# Fitting a Nanobody to a Hydrophobic Patch on Polyhydroxyalkanoic Acid Synthase

How does a binder recognize a surface made mostly of hydrocarbon? This site on polyhydroxyalkanoic acid synthase from Alphaproteobacteria presents phenylalanine rings and aliphatic side chains, with few polar groups and no charged residues. Burying such a surface releases water, but many side chains can do that, and the problem is choosing among them.

The target sequence is: MGSPISVDLPHKLGAAEARRRIQNGIGGLDRHLPAGARAEHHWSGERMNLKVVALGQEVSATIDVEETYVRVQVQLPPFLSFFGSTIEGLLRRHGTELLEDRSGGRRSG

The starting nanobody (VHH) is: QLQLVESGGGLVQAGGSMRLSCAASRNIVNFLMGWHRQAPGKQRELVAKILLDLTHYADSVKGRFTISRDNTKNTVYLQMNSLKVEDTAVYYCAAYDVRTTQEYWGQGTQVTVSS

Predicted complex (target, then binder):
Amino acid sequence: MGSPISVDLPHKLGAAEARRRIQNGIGGLDRHLPAGARAEHHWSGERMNLKVVALGQEVSATIDVEETYVRVQVQLPPFLSFFGSTIEGLLRRHGTELLEDRSGGRRSG
Amino acid sequence: QLQLVESGGGLVQAGGSMRLSCAASRNIVNFLMGWHRQAPGKQRELVAKILLDLTHYADSVKGRFTISRDNTKNTVYLQMNSLKVEDTAVYYCAAYDVRTTQEYWGQGTQVTVSS
Repeated sequence: MGSPISVDLPHKLGAAEARRRIQNGIGGLDRHLPAGARAEHHWSGERMNLKVVALGQEVSATIDVEETYVRVQVQLPPFLSFFGSTIEGLLRRHGTELLEDRSGGRRSG
Repeated sequence: QLQLVESGGGLVQAGGSMRLSCAASRNIVNFLMGWHRQAPGKQRELVAKILLDLTHYADSVKGRFTISRDNTKNTVYLQMNSLKVEDTAVYYCAAYDVRTTQEYWGQGTQVTVSS
């Protein structure tokens, strides 16, 4: 019933650098997953499709990379709906840190 | 298969603090754990839930209560600060196995907040 989580993360990196940071950031996702969880991703144009399977359940997300912002949309299974606002807050905090131009100070790595 | 035993309840003055514990009979790392409460004459209501590092709180306790867990001790905690008379209830520990949809409940522990 509920709407998916949708978060827009503004940035000043341009799409290419934002995409690169998002690709590198996916490597850190495993630290937040339960044992036995699997995460898969693929790009379709400037959209990353992410799927996490754990405990017999699936969480899917799309990350659309634009020149001045990134849009993250997450579909939660019902048992996670209680955590929607917490997950949104985590997405905003980690996404902002990942896309922060001043803290990185570089154009590419 | 999963047994839950609550402890830590009792009498406390308003404004005080109390910590509840829920000991589980086996590993709880992959369970959705929670605390519920039921005041006399009222329906049981959610207080807090925890799964991995994700937490959720009822609006009435947000900012005052903290749920946490220690997976090495198979124990979930509820730290209750700034207690109010309206927090008086029997507090129940609950576990939900996402894979099997089985729910497990403890026997409850009484928390009484006096003014």

Every structure here is predicted, and every binding outcome is inferred from those models rather than measured. Numbering runs sequentially along each chain, without an antibody scheme.

The target's Phe79, Leu80, Thr86, Ile87 and Leu90 lie in helices, Gln57 in a strand, and Pro34, Leu55, Phe82 and Phe83 in loops. All mutations are in the nanobody, and each mutant is built from, and compared with, the running best.

## 1. N30F

Q: Asn30 in CDR1 rests against target Leu55. What happens when N30F offers that leucine an aromatic neighbor?

A: The mutant is predicted to bind worse and is set aside. It has no reliable modelled pose, so contacts cannot tell us why.

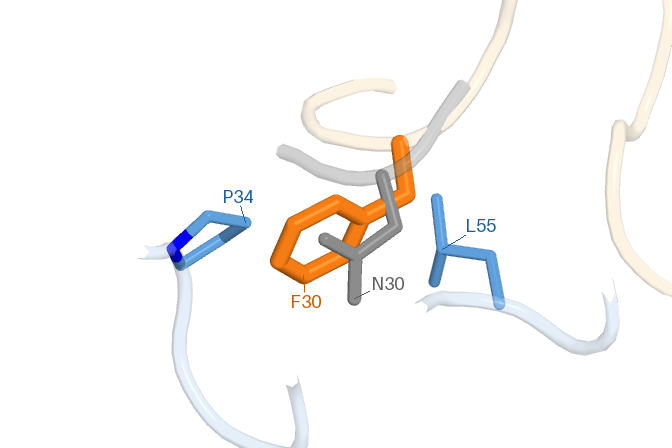
N30F is shown near target Pro34 and Leu55, with the old side chain gray, the new one orange and target residues blue. Throughout, dashed lines are the polar contacts of just the one model drawn; the text goes by what most predictions agree on, which may be fewer bonds.

## 2. K49F

Q: Lys49 in CDR2 lies against target Phe82 and Phe83. How does K49F, a ring among rings, fare?

A: It is predicted to weaken binding, so the starting design stays. The nanobody's placement is uncertain, leaving the cause open.

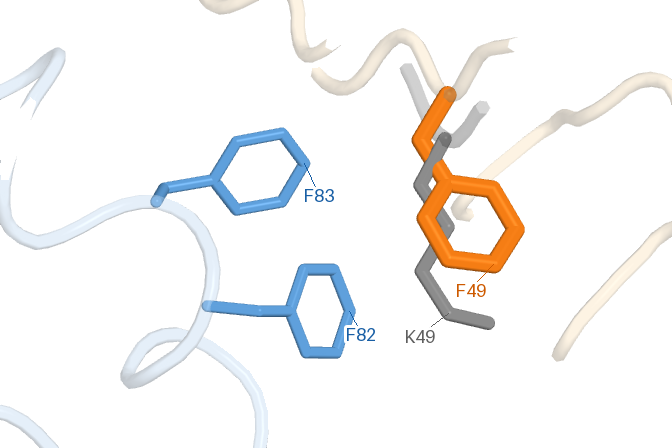
K49F is shown with target Phe82 and Phe83.

## 3. V98P

Q: Val98 in CDR3 touches target Leu55, Gln57 and Phe79. What follows when V98P constrains its backbone?

A: This mutant is predicted to bind better and becomes the running best. Pro98 keeps target Leu55 and Phe79 and makes a backbone hydrogen bond to target Gln57, while binder Tyr96 now reaches target Phe79. Proline plausibly holds the loop in a shape that suits this surface.

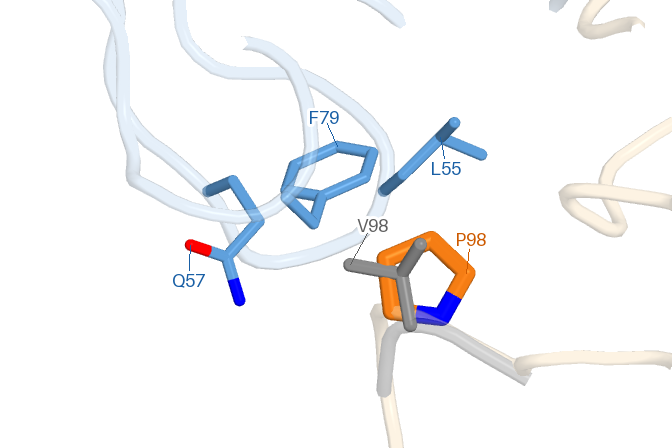
V98P is shown with target Leu55, Gln57 and Phe79.

## 4. L54V

Q: In the running best, Leu54 of CDR2 contacts target Phe83. Does shortening it through L54V matter?

A: The mutation is predicted to weaken binding, and leucine stays. Val54 touches target Phe83 and also Thr86, but its shorter, beta-branched shape may cover the surface less well.

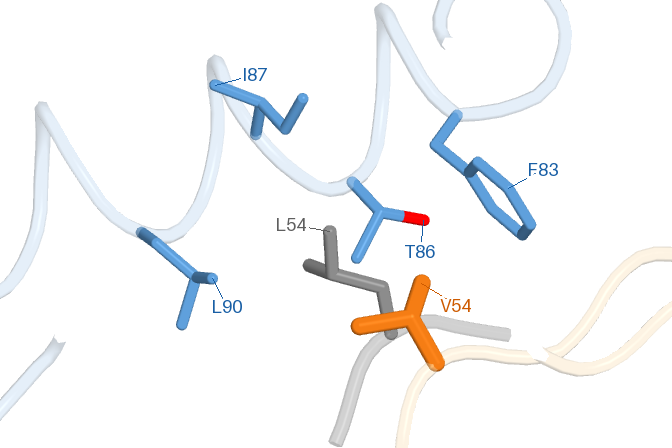
L54V is shown with target Phe83, Thr86, Ile87 and Leu90.

## 5. L32Y and P98N

Q: Leu32 in CDR1 meets target Phe83, while binder Pro98 engages target Leu55, Gln57 and Phe79. What if L32Y and P98N add polar groups at both?

A: The pair is predicted to bind far worse and is dropped. No dependable pose emerges. Losing proline's constraint or crowding position 32 could contribute, but the effects cannot be separated.

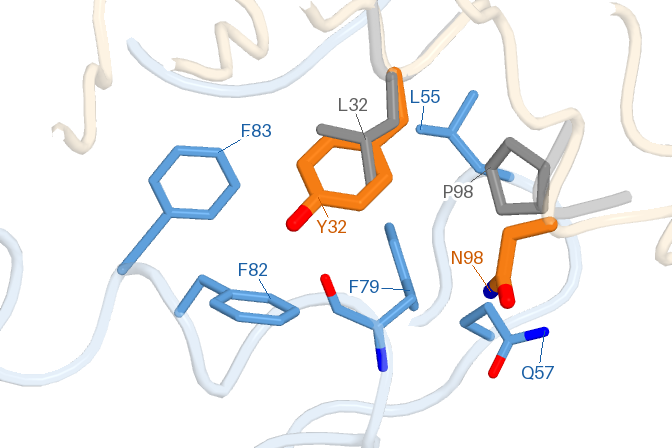
L32Y and P98N are laid onto the earlier design's pose, beside target Leu55, Gln57, Phe79, Phe82 and Phe83.

## 6. K49F

Q: Binder Lys49 still lies against target Phe82 and Phe83. How does K49F behave with Pro98 present?

A: Again it is predicted to weaken binding, and lysine remains. Phe49 touches the same rings, so the contacts offer no explanation. Perhaps lysine's flexible chain fits along them while its charge stays in water.

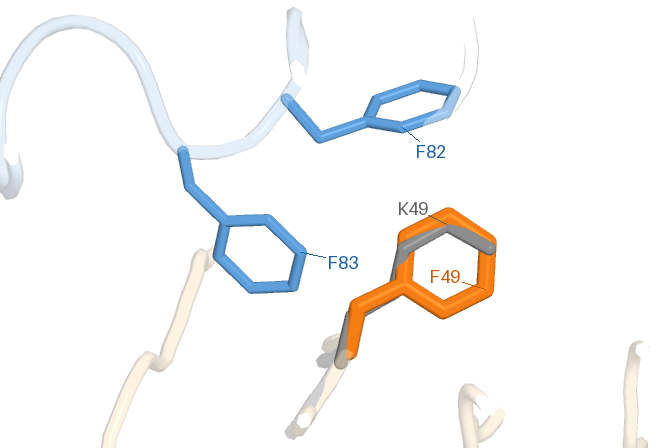
K49F appears beside target Phe82 and Phe83.

## 7. L54T

Q: Return to binder Leu54, against target Phe83. What does a hydroxyl group, introduced by L54T, do here?

A: The mutant is predicted to bind worse and is not kept. Like valine, Thr54 contacts target Phe83 and Thr86. Since both are short and beta-branched, shape may matter more than polarity.

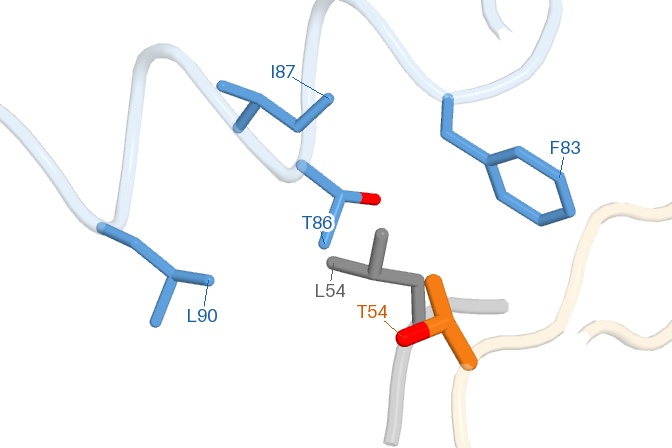
L54T appears beside target Phe83, Thr86, Ile87 and Leu90.

## 8. L52D and Y96L

Q: Leu52 in CDR2 touches target Pro34, and Tyr96 in CDR3 touches target Phe79. What comes of L52D with Y96L?

A: Together they are predicted to weaken binding, so neither is retained. Neither new residue keeps a consistent hold on the target. Aspartate may prefer water and leucine may lack tyrosine's reach, though either could dominate.

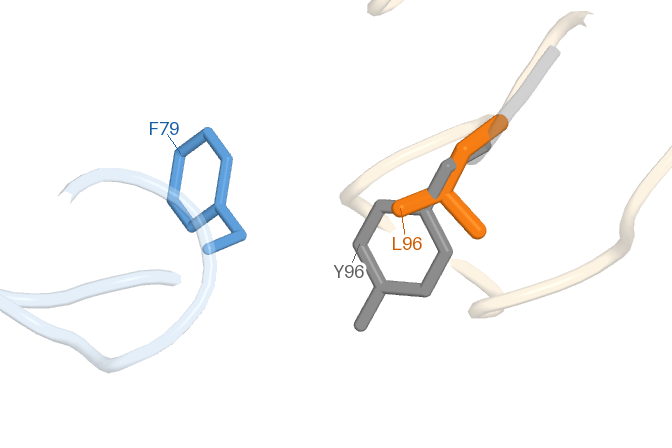
Y96L is shown with target Phe79.

## 9. H56A

Q: His56 in CDR2 contacts target Phe82 and Phe83 and hydrogen-bonds to the backbone of that Phe82. What happens when H56A trims it to a methyl group?

A: H56A is predicted to strengthen binding and joins V98P in the running best. Ala56 loses the hydrogen bond yet still touches both rings. A small side chain may let the surfaces settle together without the cost of burying polar atoms.

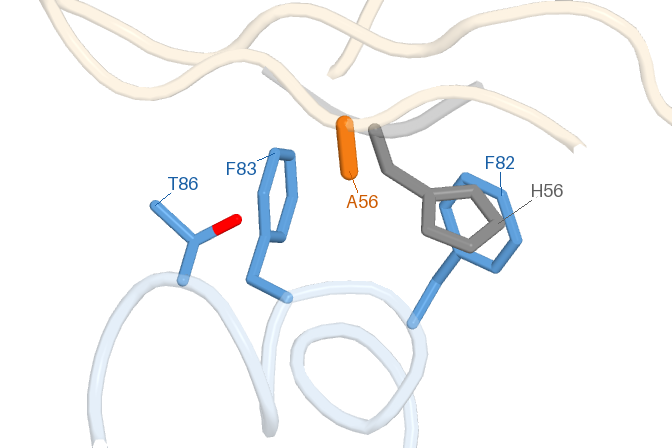
H56A is shown with target Phe82, Phe83 and Thr86.

## 10. A56L

Q: Binder Ala56 now sits against target Phe82 and Phe83. How does A56L, with more hydrocarbon, compare?

A: It is predicted to bind worse, so alanine stays. Leu56 meets the same rings, but the binder's framework Leu46 loses target Phe82. The added bulk may hold neighboring residues away.

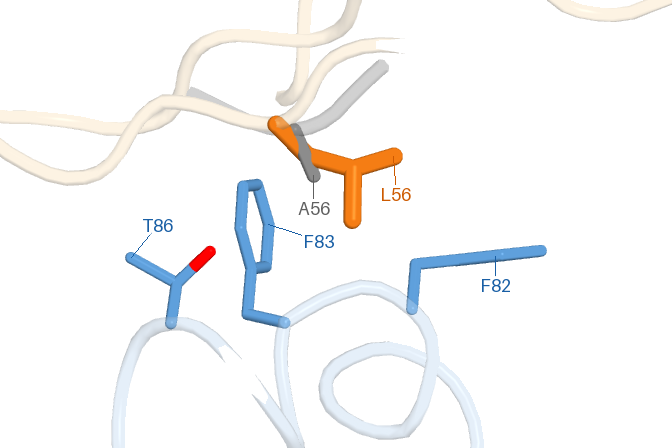
A56L appears beside target Phe82, Phe83 and Thr86.

## 11. I50V and Y96Q

Q: Ile50 in CDR2 only grazes target Phe83, and binder Tyr96 leans on target Phe79. What do I50V and Y96Q do together?

A: Predicted binding is about the same, and the running best stands. Val50 still grazes target Phe83, and Gln96 keeps target Phe79. Position 96 may need reach more than aromaticity, although the paired change leaves that uncertain.

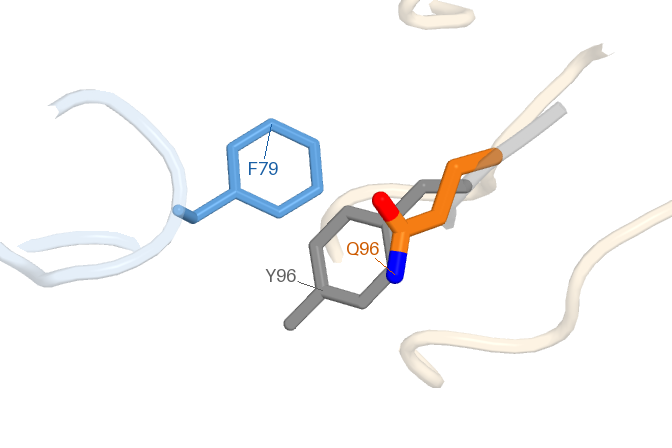
Y96Q is shown with target Phe79.

## 12. P98I

Q: Binder Pro98 touches target Leu55 and Phe79, with a backbone hydrogen bond to target Gln57. What does P98I change?

A: It is predicted to weaken binding greatly, and proline is kept. Ile98 contacts all those residues, but the hydrogen bond disappears. Valine lacked it too, suggesting that backbone geometry matters more here than hydrophobic bulk.

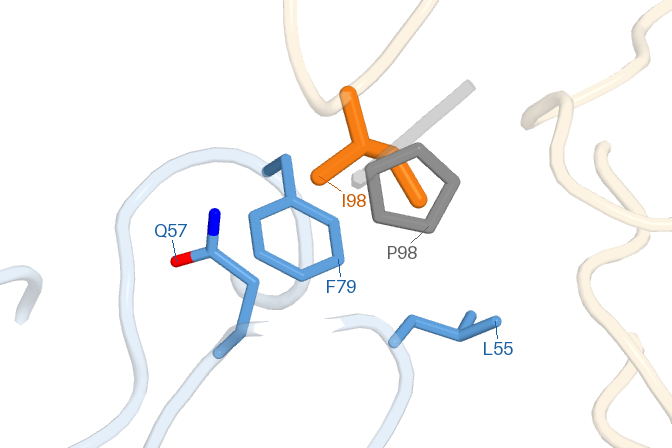
P98I appears beside target Leu55, Gln57 and Phe79.

## 13. L32M

Q: Binder Leu32 rests on target Phe83. What does the longer, unbranched chain of L32M do?

A: Binding is predicted to be essentially unchanged, so the mutation is not adopted. Met32 reaches target Phe79 as well as Phe83, a gain perhaps offset by the cost of ordering a flexible chain.

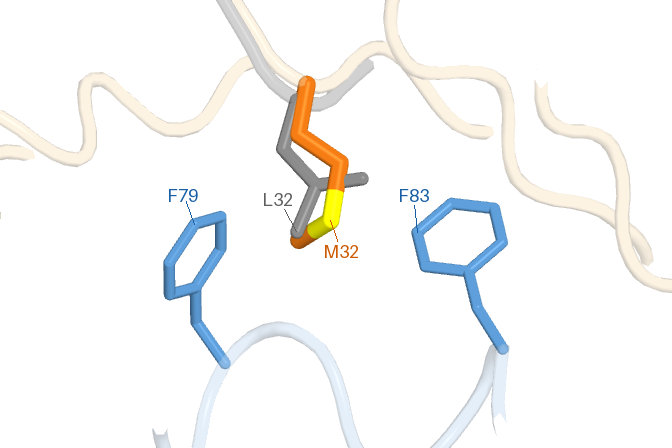
L32M is shown with target Phe79 and Phe83.

## 14. L51V and R99K

Q: Leu51 in CDR2 spans target Phe79 and Phe83, and Arg99 in CDR3 lies against target Leu55. How do L51V and R99K fare?

A: The mutant is predicted to bind far worse and is discarded. Val51 loses target Phe79, and Lys99 only brushes target Leu55, although binder Leu52 now reaches that leucine. Both smaller side chains seem to give up packing, so neither takes the blame alone.

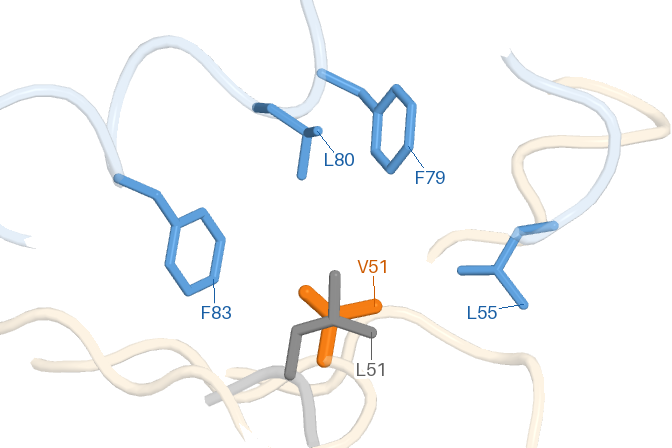
L51V is shown with target Leu55, Phe79, Leu80 and Phe83.

## 15. L54A and A56Y

Q: Binder Leu54 touches target Phe83, and binder Ala56 touches target Phe82 and Phe83. What if L54A and A56Y shift bulk between these positions?

A: The exchange is predicted to weaken binding and is dropped. Both positions keep their partners, but binder Lys49 loses target Phe83, and binder Thr55 loses its backbone hydrogen bond to target Thr86. Either mutation might displace CDR2.

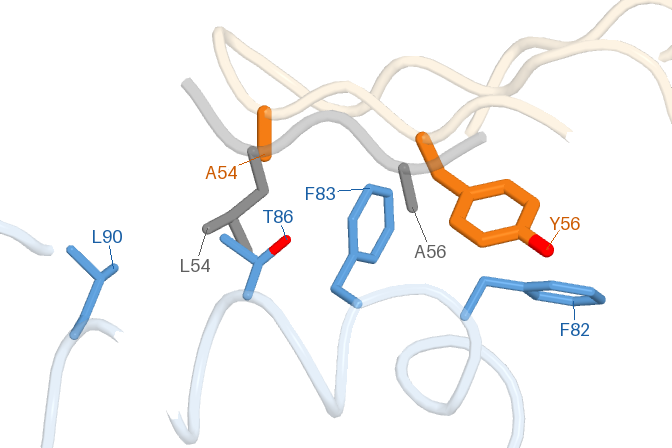
L54A and A56Y are shown with target Phe82, Phe83, Thr86 and Leu90.

## 16. L32V and L51F

Q: Binder Leu32 contacts target Phe83, and binder Leu51 contacts target Phe79 and Phe83. What if L32V shrinks one while L51F enlarges the other?

A: The pair is predicted to strengthen binding, and both enter the running best. Val32 touches target Phe79 and Phe83, while Phe51 keeps those rings and adds target Leu55 and Leu80. The new ring may fill a hydrophobic hollow as valine makes room, but neither mutation is tested alone.

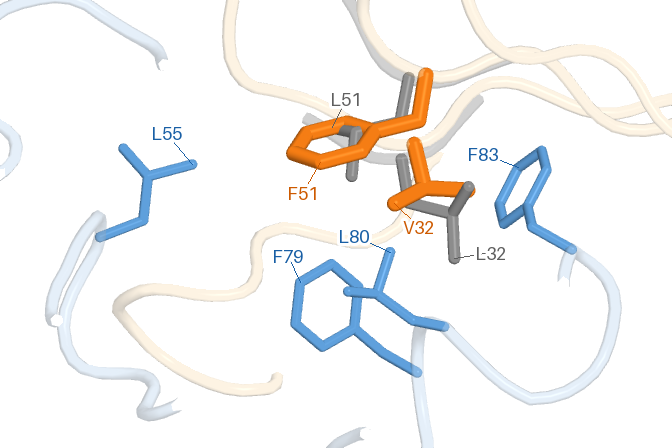
L32V and L51F are shown with target Leu55, Phe79, Leu80 and Phe83.

## 17. I50W and R99W

Q: Binder Ile50 skims target Phe83, and binder Arg99 lies on target Leu55. What follows when I50W and R99W place indole rings there?

A: This mutant is predicted to bind far worse, and the running best holds. It cannot be placed reliably on the target, so crowding at either position remains only a guess.

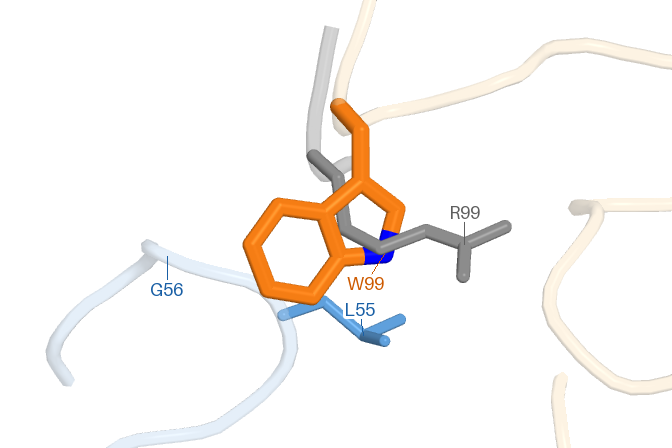
R99W is shown with target Leu55 and Gly56.

## What this target wants from a binder

The overall best is mutant 16, carrying L32V, L51F, H56A and V98P. It is predicted to bind far better than the start, with a confidently modelled interface.

Its sequence is: QLQLVESGGGLVQAGGSMRLSCAASRNIVNFVMGWHRQAPGKQRELVAKIFLDLTAYADSVKGRFTISRDNTKNTVYLQMNSLKVEDTAVYYCAAYDPRTTQEYWGQGTQVTVSS

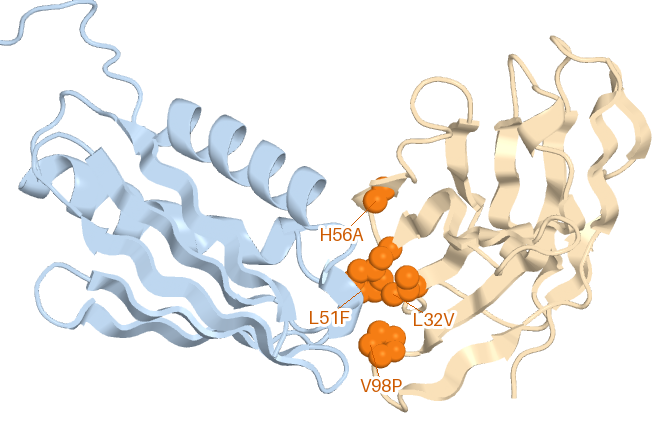
The final complex shows the target in pale blue and the binder in pale orange, with side chains that differ from the start as orange spheres.

The predictions favor fitted coverage of target Phe79, Phe82, Phe83 and Leu55. On the binder, that means aromatic Phe51 paired with compact Val32, a small alanine at 56, and proline at 98 with its backbone hydrogen bond to target Gln57. They prefer leucine at 54 to shorter, beta-branched residues, and Lys49 and Asn30 to phenylalanine.

Around this core, binder Leu46 meets target Phe82, Leu52 meets target Pro34, Tyr96 meets target Phe79, Arg99 meets target Leu55, and the Thr55 backbone bonds to target Thr86. None of these binder residues is tested alone.

The predictions argue against bulk at binder position 56, replacing Pro98, shrinking 51 and 99 together, or putting tryptophan at both 50 and 99. Even on this oily surface, they favor the size and shape that fit each position over hydrophobicity alone.